The target was the glycine cleavage system H protein of Synechocystis sp.

Target sequence: MELEHPDDLYYLDSHEYVRFDGETATIGLSAFAVDELGDIVFVELPEEGDKVEFEQSMGAVESVKAASDLYSPVTGTVIEKNSALEDQPELLNQDPYGEEGWLIKVRLDDVEDAKEGLMAAGDYRATLETGD

Starting binder sequence: PPRRFDVELERFPLPDGIGVISRYHVYRPEFIDELLAILRRIFPDGLVFQEGNVIIAIVRDEDLPR

All structures and effects on binding described here were computed, and none was measured in an experiment.

The first variant carried R4Y, in the binder's N-terminal loop. R4 had rested against target F42 and E62, with a salt bridge to E44 and a backbone hydrogen bond to E62. As a result of the replacement, predicted affinity decreased, and the starting design remained the parent sequence. The variant could not be placed reliably on the target, but a neutral ring was probably a poor substitute for a flexible cation between two glutamates.

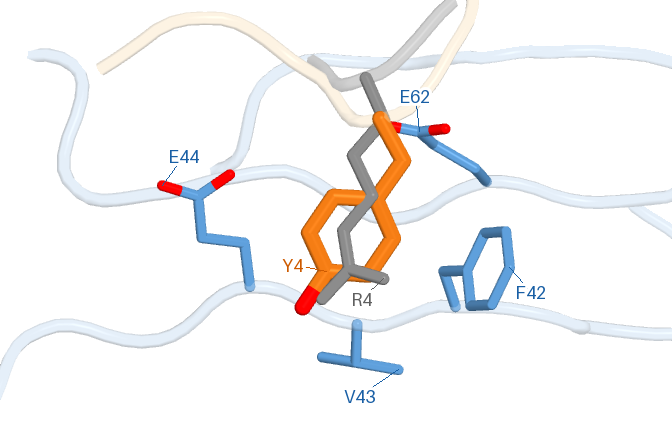
R4Y beside target F42, V43, E44 and E62, with the old side chain in gray, the new one in orange and target residues in blue. The close-ups each come from a single predicted structure, whose polar contacts are dashed; a bond that most other predictions lack is treated as absent in the text.

E34K+I38R altered two positions in the binder's first helix, both of which had leaned on target F42. With the pair applied, binding was expected to strengthen, and this variant became the parent sequence. K34 stayed against F42, while R38 reached target P89 and hydrogen-bonded to the backbone of V41 and E86. Binder F31 and L35 also joined the interface. Added positive charge plausibly suited this acidic surface, although the comparison could not divide the credit between the replacements.

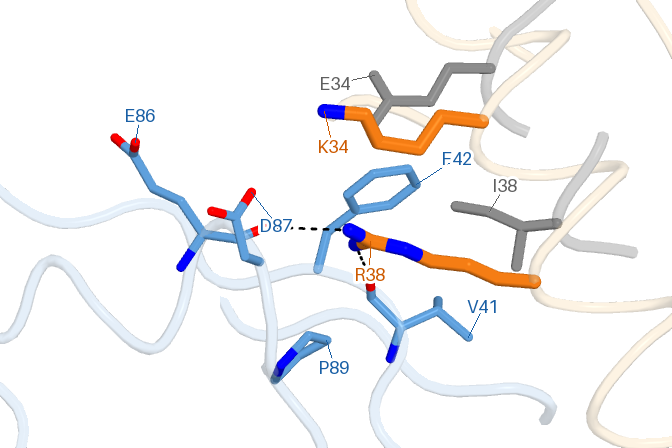
E34K+I38R with target V41, F42, E86, D87 and P89.

P65D replaced a proline near the binder's C terminus that had touched target G38 and V64 and made a backbone hydrogen bond to target K65. It appeared to leave modeled affinity much higher, and was carried forward. The aspartate formed a salt bridge with K65, binder L64 settled against V64 and K65, and binder R66 gave up its backbone hydrogen bond. Exchanging a rigid ring for a small polar side chain may have let the tail fit more closely.

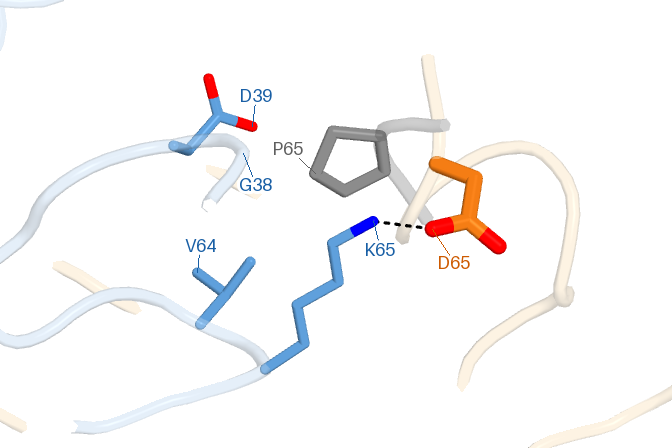
P65D with target G38, D39, V64 and K65.

F5R lay in the binder's first strand, where phenylalanine had covered target V41, F42 and E62. Computed against the parent sequence, the outcome was strongly negative for binding. The binder shifted on the target, and R5 formed a salt bridge with target D69 and a backbone-to-backbone hydrogen bond with A67, while binder R3 lost its hold on both. The new polar contacts apparently could not repay the loss of an aromatic ring on a hydrophobic patch.

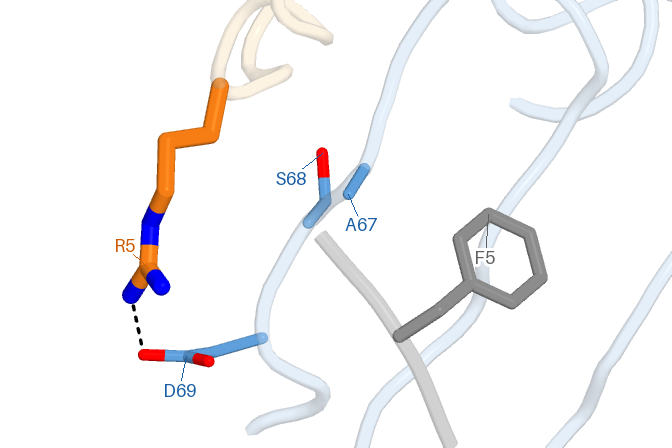
F5R near target A67, S68 and D69, with the old binder laid onto the new pose.

F31D removed a ring in the binder's first helix that had lain against target F42. Predicted affinity rose as a result, and the replacement entered the parent sequence. D31 only grazed F42, but binder R4 traded its salt bridge with target E62 for one with E86, binder K34 also paired with E86, and binder F5 gained a backbone hydrogen bond to E62. The benefit was probably indirect, arising from how the neighboring residues settled.

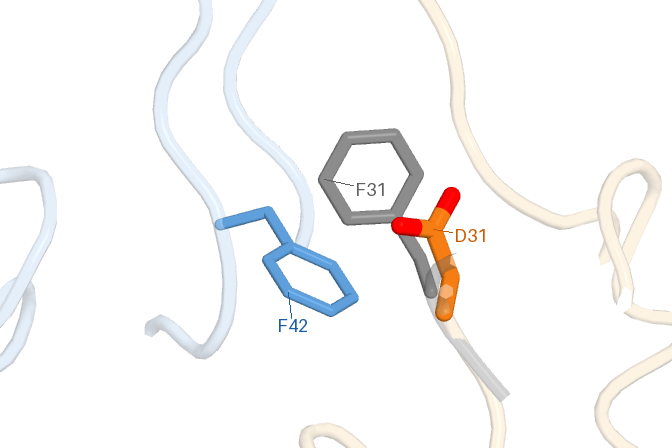
F31D beside target F42.

P2R+R38Y combined a loop replacement with a helical one. Binder P2 had merely brushed target E44 and A60, whereas R38 had touched P89 and hydrogen-bonded to the backbone of V41, E86 and D87. When both were applied, binding was predicted to weaken sharply. R2 remained peripheral, Y38 met V41 and P89 without those hydrogen bonds, and binder R41 lost its salt bridge to target E90. A bulky ring may have fitted poorly at position 38, but neither replacement was tried alone.

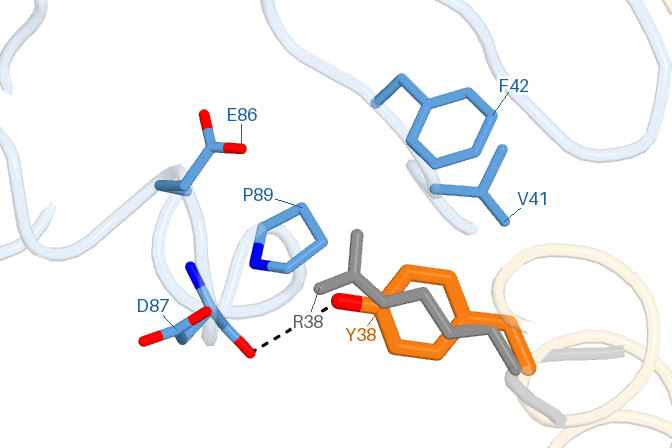
R38Y with target V41, F42, E86, D87 and P89.

L64Y enlarged a residue in the binder's tail that had nestled against target V64 and K65. In the model it seemed to leave affinity lower. Tyrosine kept both contacts and added hydrogen bonds to the backbone of those residues, yet binder F5 lost its hydrogen bond to target E62 and binder V7 parted from target A66. The larger ring may have been awkward to accommodate, though the contacts gave no firm explanation.

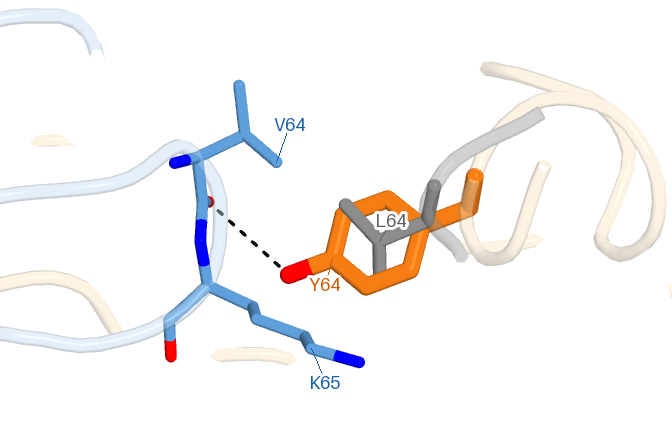
L64Y beside target V64 and K65.

D65N took the charge from the binder aspartate that had paired with target K65. Relative to the parent sequence, the computed outcome was flat, and D65 was retained. Asparagine made a hydrogen bond to the same lysine. A neutral polar partner thus appeared sufficient, suggesting that the earlier gain from replacing proline had not depended on a salt bridge.

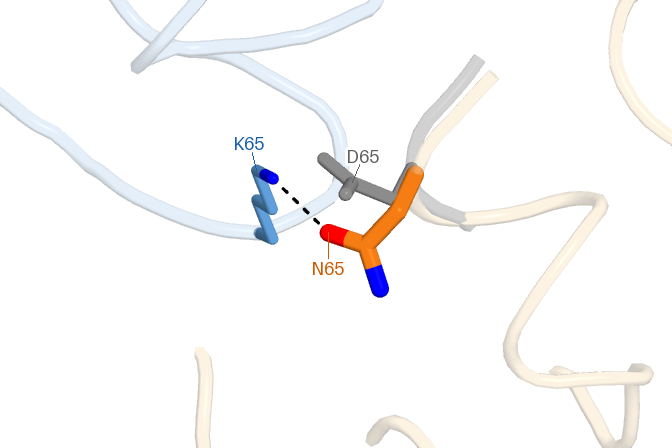
D65N beside target K65.

R4Q changed the binder's loop arginine, which by now bridged target E44 and E86 as well as touching F42 and bonding through its backbone to E62. The replacement brought a fall in predicted affinity. Glutamine preserved the F42 contact and the backbone bond but could form neither salt bridge. Binder F5 and K34 also came away from F42, and K34 from E86. Polarity without positive charge seemed inadequate here.

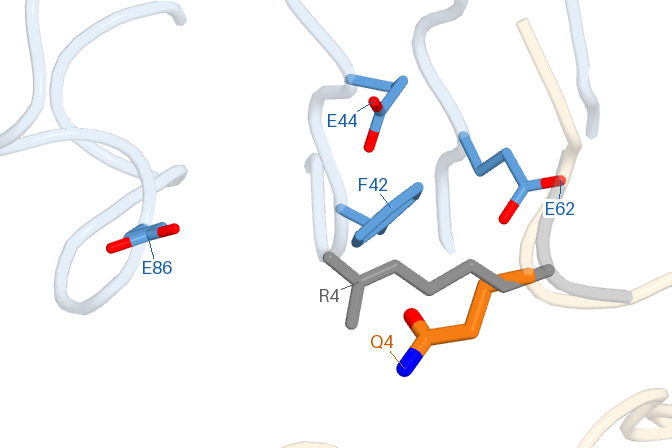
R4Q with target F42, E44, E62 and E86.

L35F placed a ring in the binder's first helix where leucine had met target V41 and F42. With this replacement, binding was expected to persist about unchanged, and leucine stayed. Phenylalanine touched the same two residues, so either hydrophobic side chain apparently served. The contacts of binder F5 and V7 that had lapsed with L64Y lapsed here too, which argued against blaming them alone for that earlier decline.

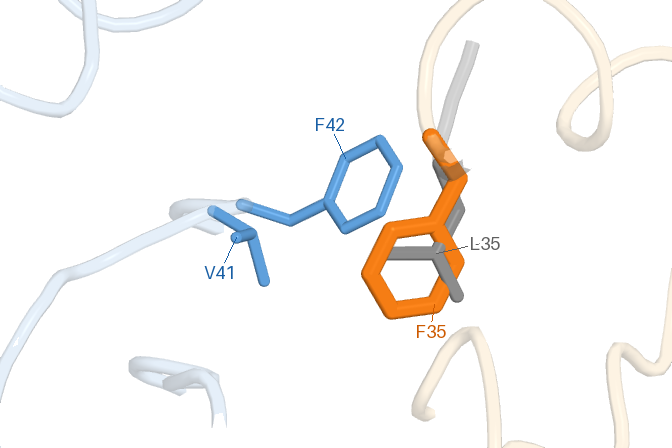
L35F beside target V41 and F42.

Y24H lay in the binder's second strand, where tyrosine had both pressed against target V64 and hydrogen-bonded to its backbone. The replacement appeared to leave predicted affinity lower. Histidine kept the hydrogen bond but lost the close nonpolar contact, and the salt bridge from binder R41 to target E90 disappeared. New contacts from binder P1 and L39 evidently did not compensate. The smaller, more polar ring probably covered the valine less well.

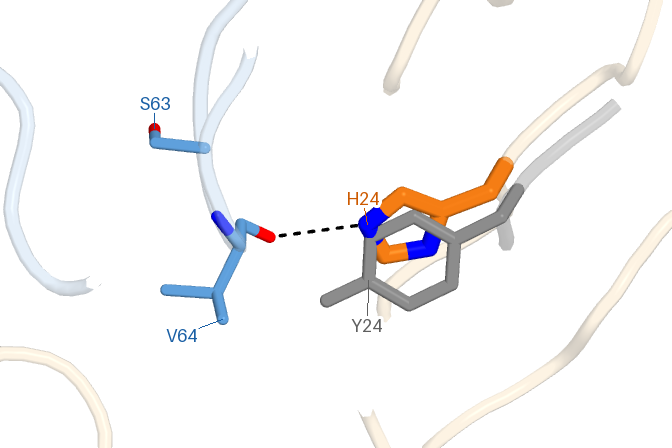
Y24H beside target S63 and V64.

D31I restored a hydrophobic side chain at a binder position where aspartate had scarcely reached target F42. The computed comparison with the parent sequence was unfavorable for binding. Isoleucine made contact with F42, but the changes that had accompanied F31D were reversed: binder R4 and K34 released target E86, and binder F5 lost its backbone hydrogen bond. Both hydrophobic residues seen at position 31 therefore seemed to favor a poorer arrangement of their neighbors.

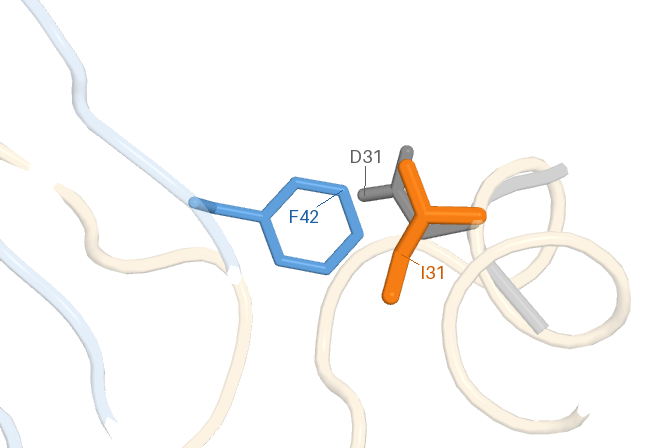
D31I beside target F42.

Y24L put an aliphatic side chain in place of the binder tyrosine that had held target V64 by both packing and a hydrogen bond. As a result, predicted affinity dropped steeply. Leucine hardly reached V64, and binder I42 lost contact with it too, although binder S22 and L39 gained contacts there. Taken with the smaller penalty for histidine, this suggested that the reach of the ring and its hydrogen bond both mattered.

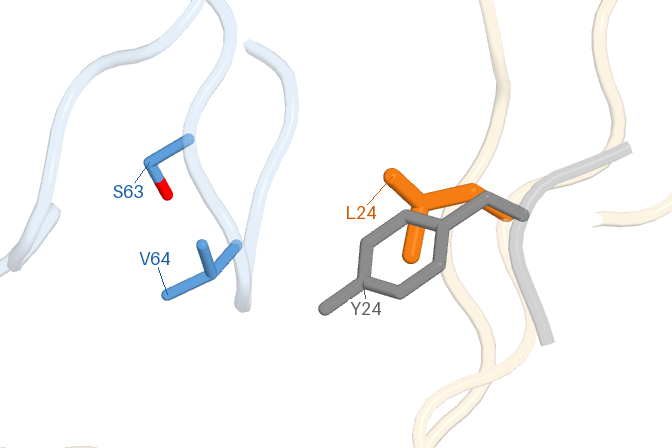
Y24L beside target S63 and V64.

R38I returned the starting residue to the binder helix, removing the arginine that had touched target P89 and bonded to the backbone of V41, E86 and D87. With the reversion applied, modeled binding remained much the same, and R38 was kept. Isoleucine lay on target V41 and F42, perhaps offsetting the lost hydrogen bonds and the lost bridge from binder R41 to target E90. This hinted that E34K had mattered more in the earlier pair, although the surrounding sequence had since changed.

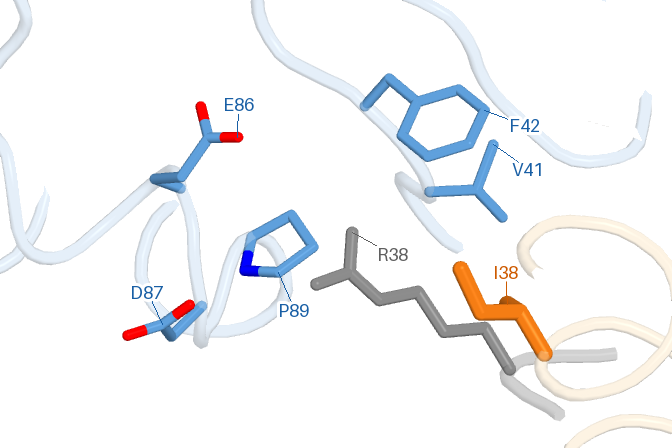
R38I with target V41, F42, E86, D87 and P89.

V7S introduced a small polar residue into the binder's first strand, where valine had touched target K65 and A66. It seemed to leave predicted affinity where it was, and was not adopted. Serine made no lasting contact with the target, implying that the valine's contacts had contributed little.

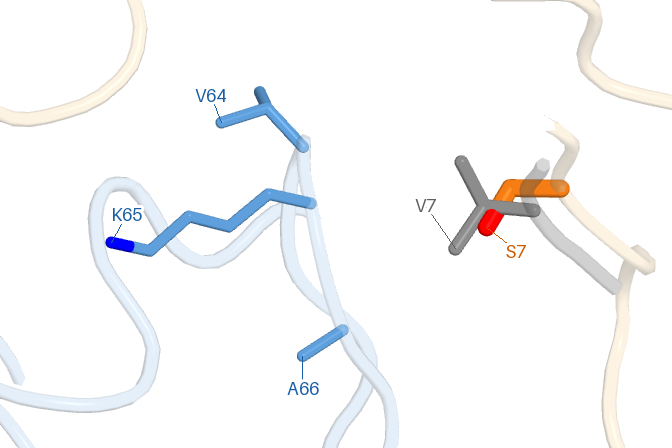
V7S with target V64, K65 and A66.

R38K kept the charge of the binder arginine but removed the guanidinium group from a residue that had engaged target P89 and the backbone of V41, E86 and D87. Computed against the parent sequence, it was neutral for binding, and arginine stayed. Like isoleucine, lysine lay along target V41 and F42, and binder R41 again lost its salt bridge. Aliphatic contact and backbone hydrogen bonding appeared to be comparable options at this position.

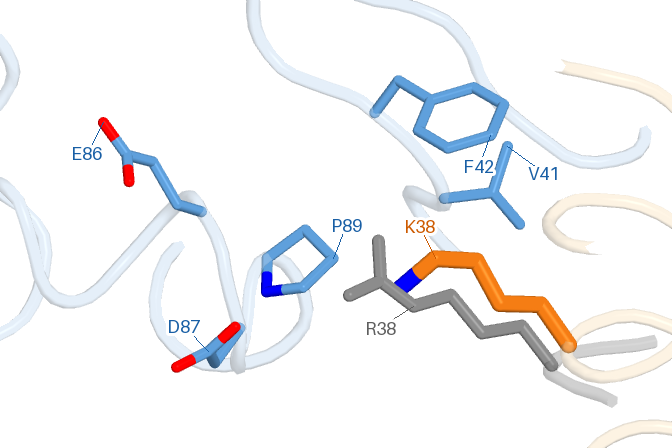
R38K with target V41, F42, E86, D87 and P89.

R41K shortened the cation in the binder's first helix that had paired with target E90. Predicted affinity held after the replacement, and the parent sequence stood. Lysine found no stable partner on the target. The salt bridge was probably worth little, as is common for ion pairs that must compete with water.

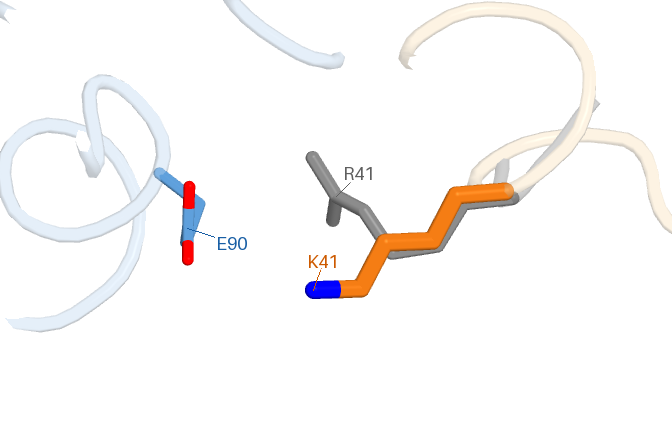
R41K beside target E90.

R4P+L9I altered the binder's N-terminal loop and first strand together. R4 had engaged target F42, E44, E62 and E86, and L9 had rested on target K65. With both in place, binding was expected to weaken greatly. I9 still touched K65, while P4 met F42 and E62 without the salt bridges or the backbone hydrogen bond. Proline, which lacks both a charge and a backbone NH, was the likelier cause, though the pair was not separated.

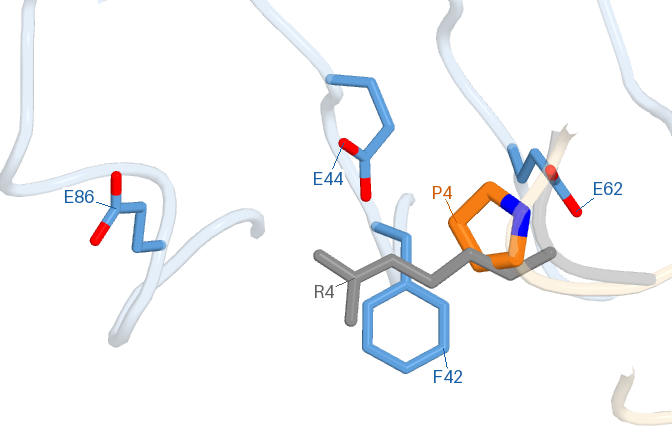
R4P with target F42, E44, E62 and E86.

V7I added one carbon to the binder valine that had contacted target K65 and A66. It appeared to leave modeled affinity about level, and valine was retained. Isoleucine touched only K65, and binder R4 and K34 both lost their salt bridges to target E86. Those bridges were therefore unlikely to be the whole explanation for the results at position 31.

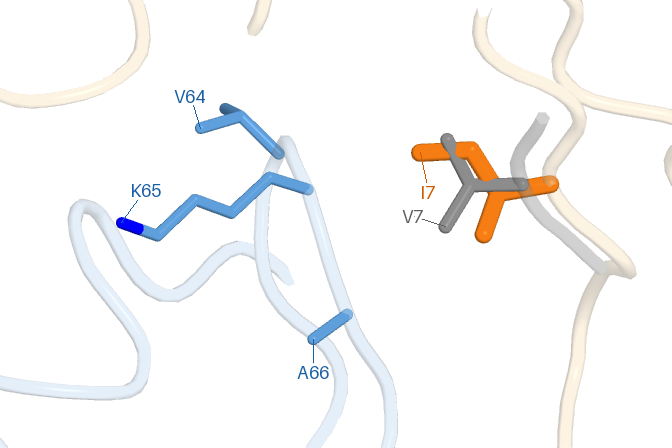
V7I with target V64, K65 and A66.

The best design overall carried F31D+E34K+I38R+P65D. It had a confidently modeled interface and was predicted to bind far better than the starting design.

Final binder sequence: PPRRFDVELERFPLPDGIGVISRYHVYRPEDIDKLLARLRRIFPDGLVFQEGNVIIAIVRDEDLDR

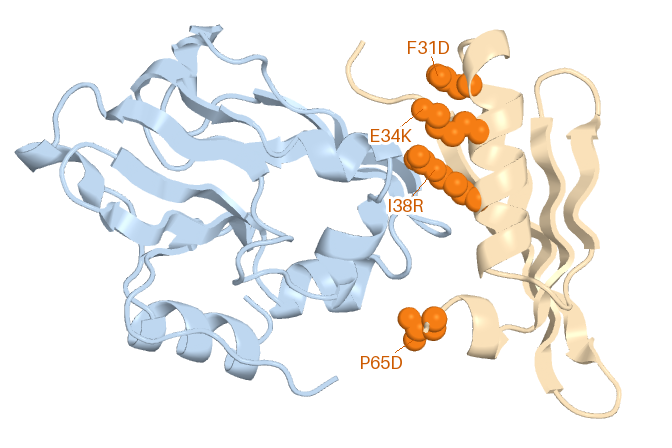
The whole final complex, with the target in pale blue, the binder in pale orange and the side chains of F31D+E34K+I38R+P65D as orange spheres.

The predictions favored a binder that covered two hydrophobic sites on the target, V41 with F42 and the loop residue V64, while meeting the charged residues around them. Three binder positions appeared to carry the interface: an aromatic F5 on V41 and F42, a cationic R4 among the nearby glutamates, and Y24, which both covered V64 and hydrogen-bonded to its backbone. In the binder's tail, the models preferred leucine to tyrosine at 64 and a small polar residue, aspartate or asparagine, at 65, facing target K65. In its helix they favored aspartate at 31 and the K34 and R38 pair, though isoleucine or lysine served about as well at 38. Binder positions 7, 35 and 41 tolerated the replacements tried.

The predictions argued against removing the charge at binder position 4, placing arginine at 5, shrinking the tyrosine at 24, restoring proline at 65, or combining R2 with Y38. They also disfavored a hydrophobic residue at 31, even though it made more direct contact with target F42.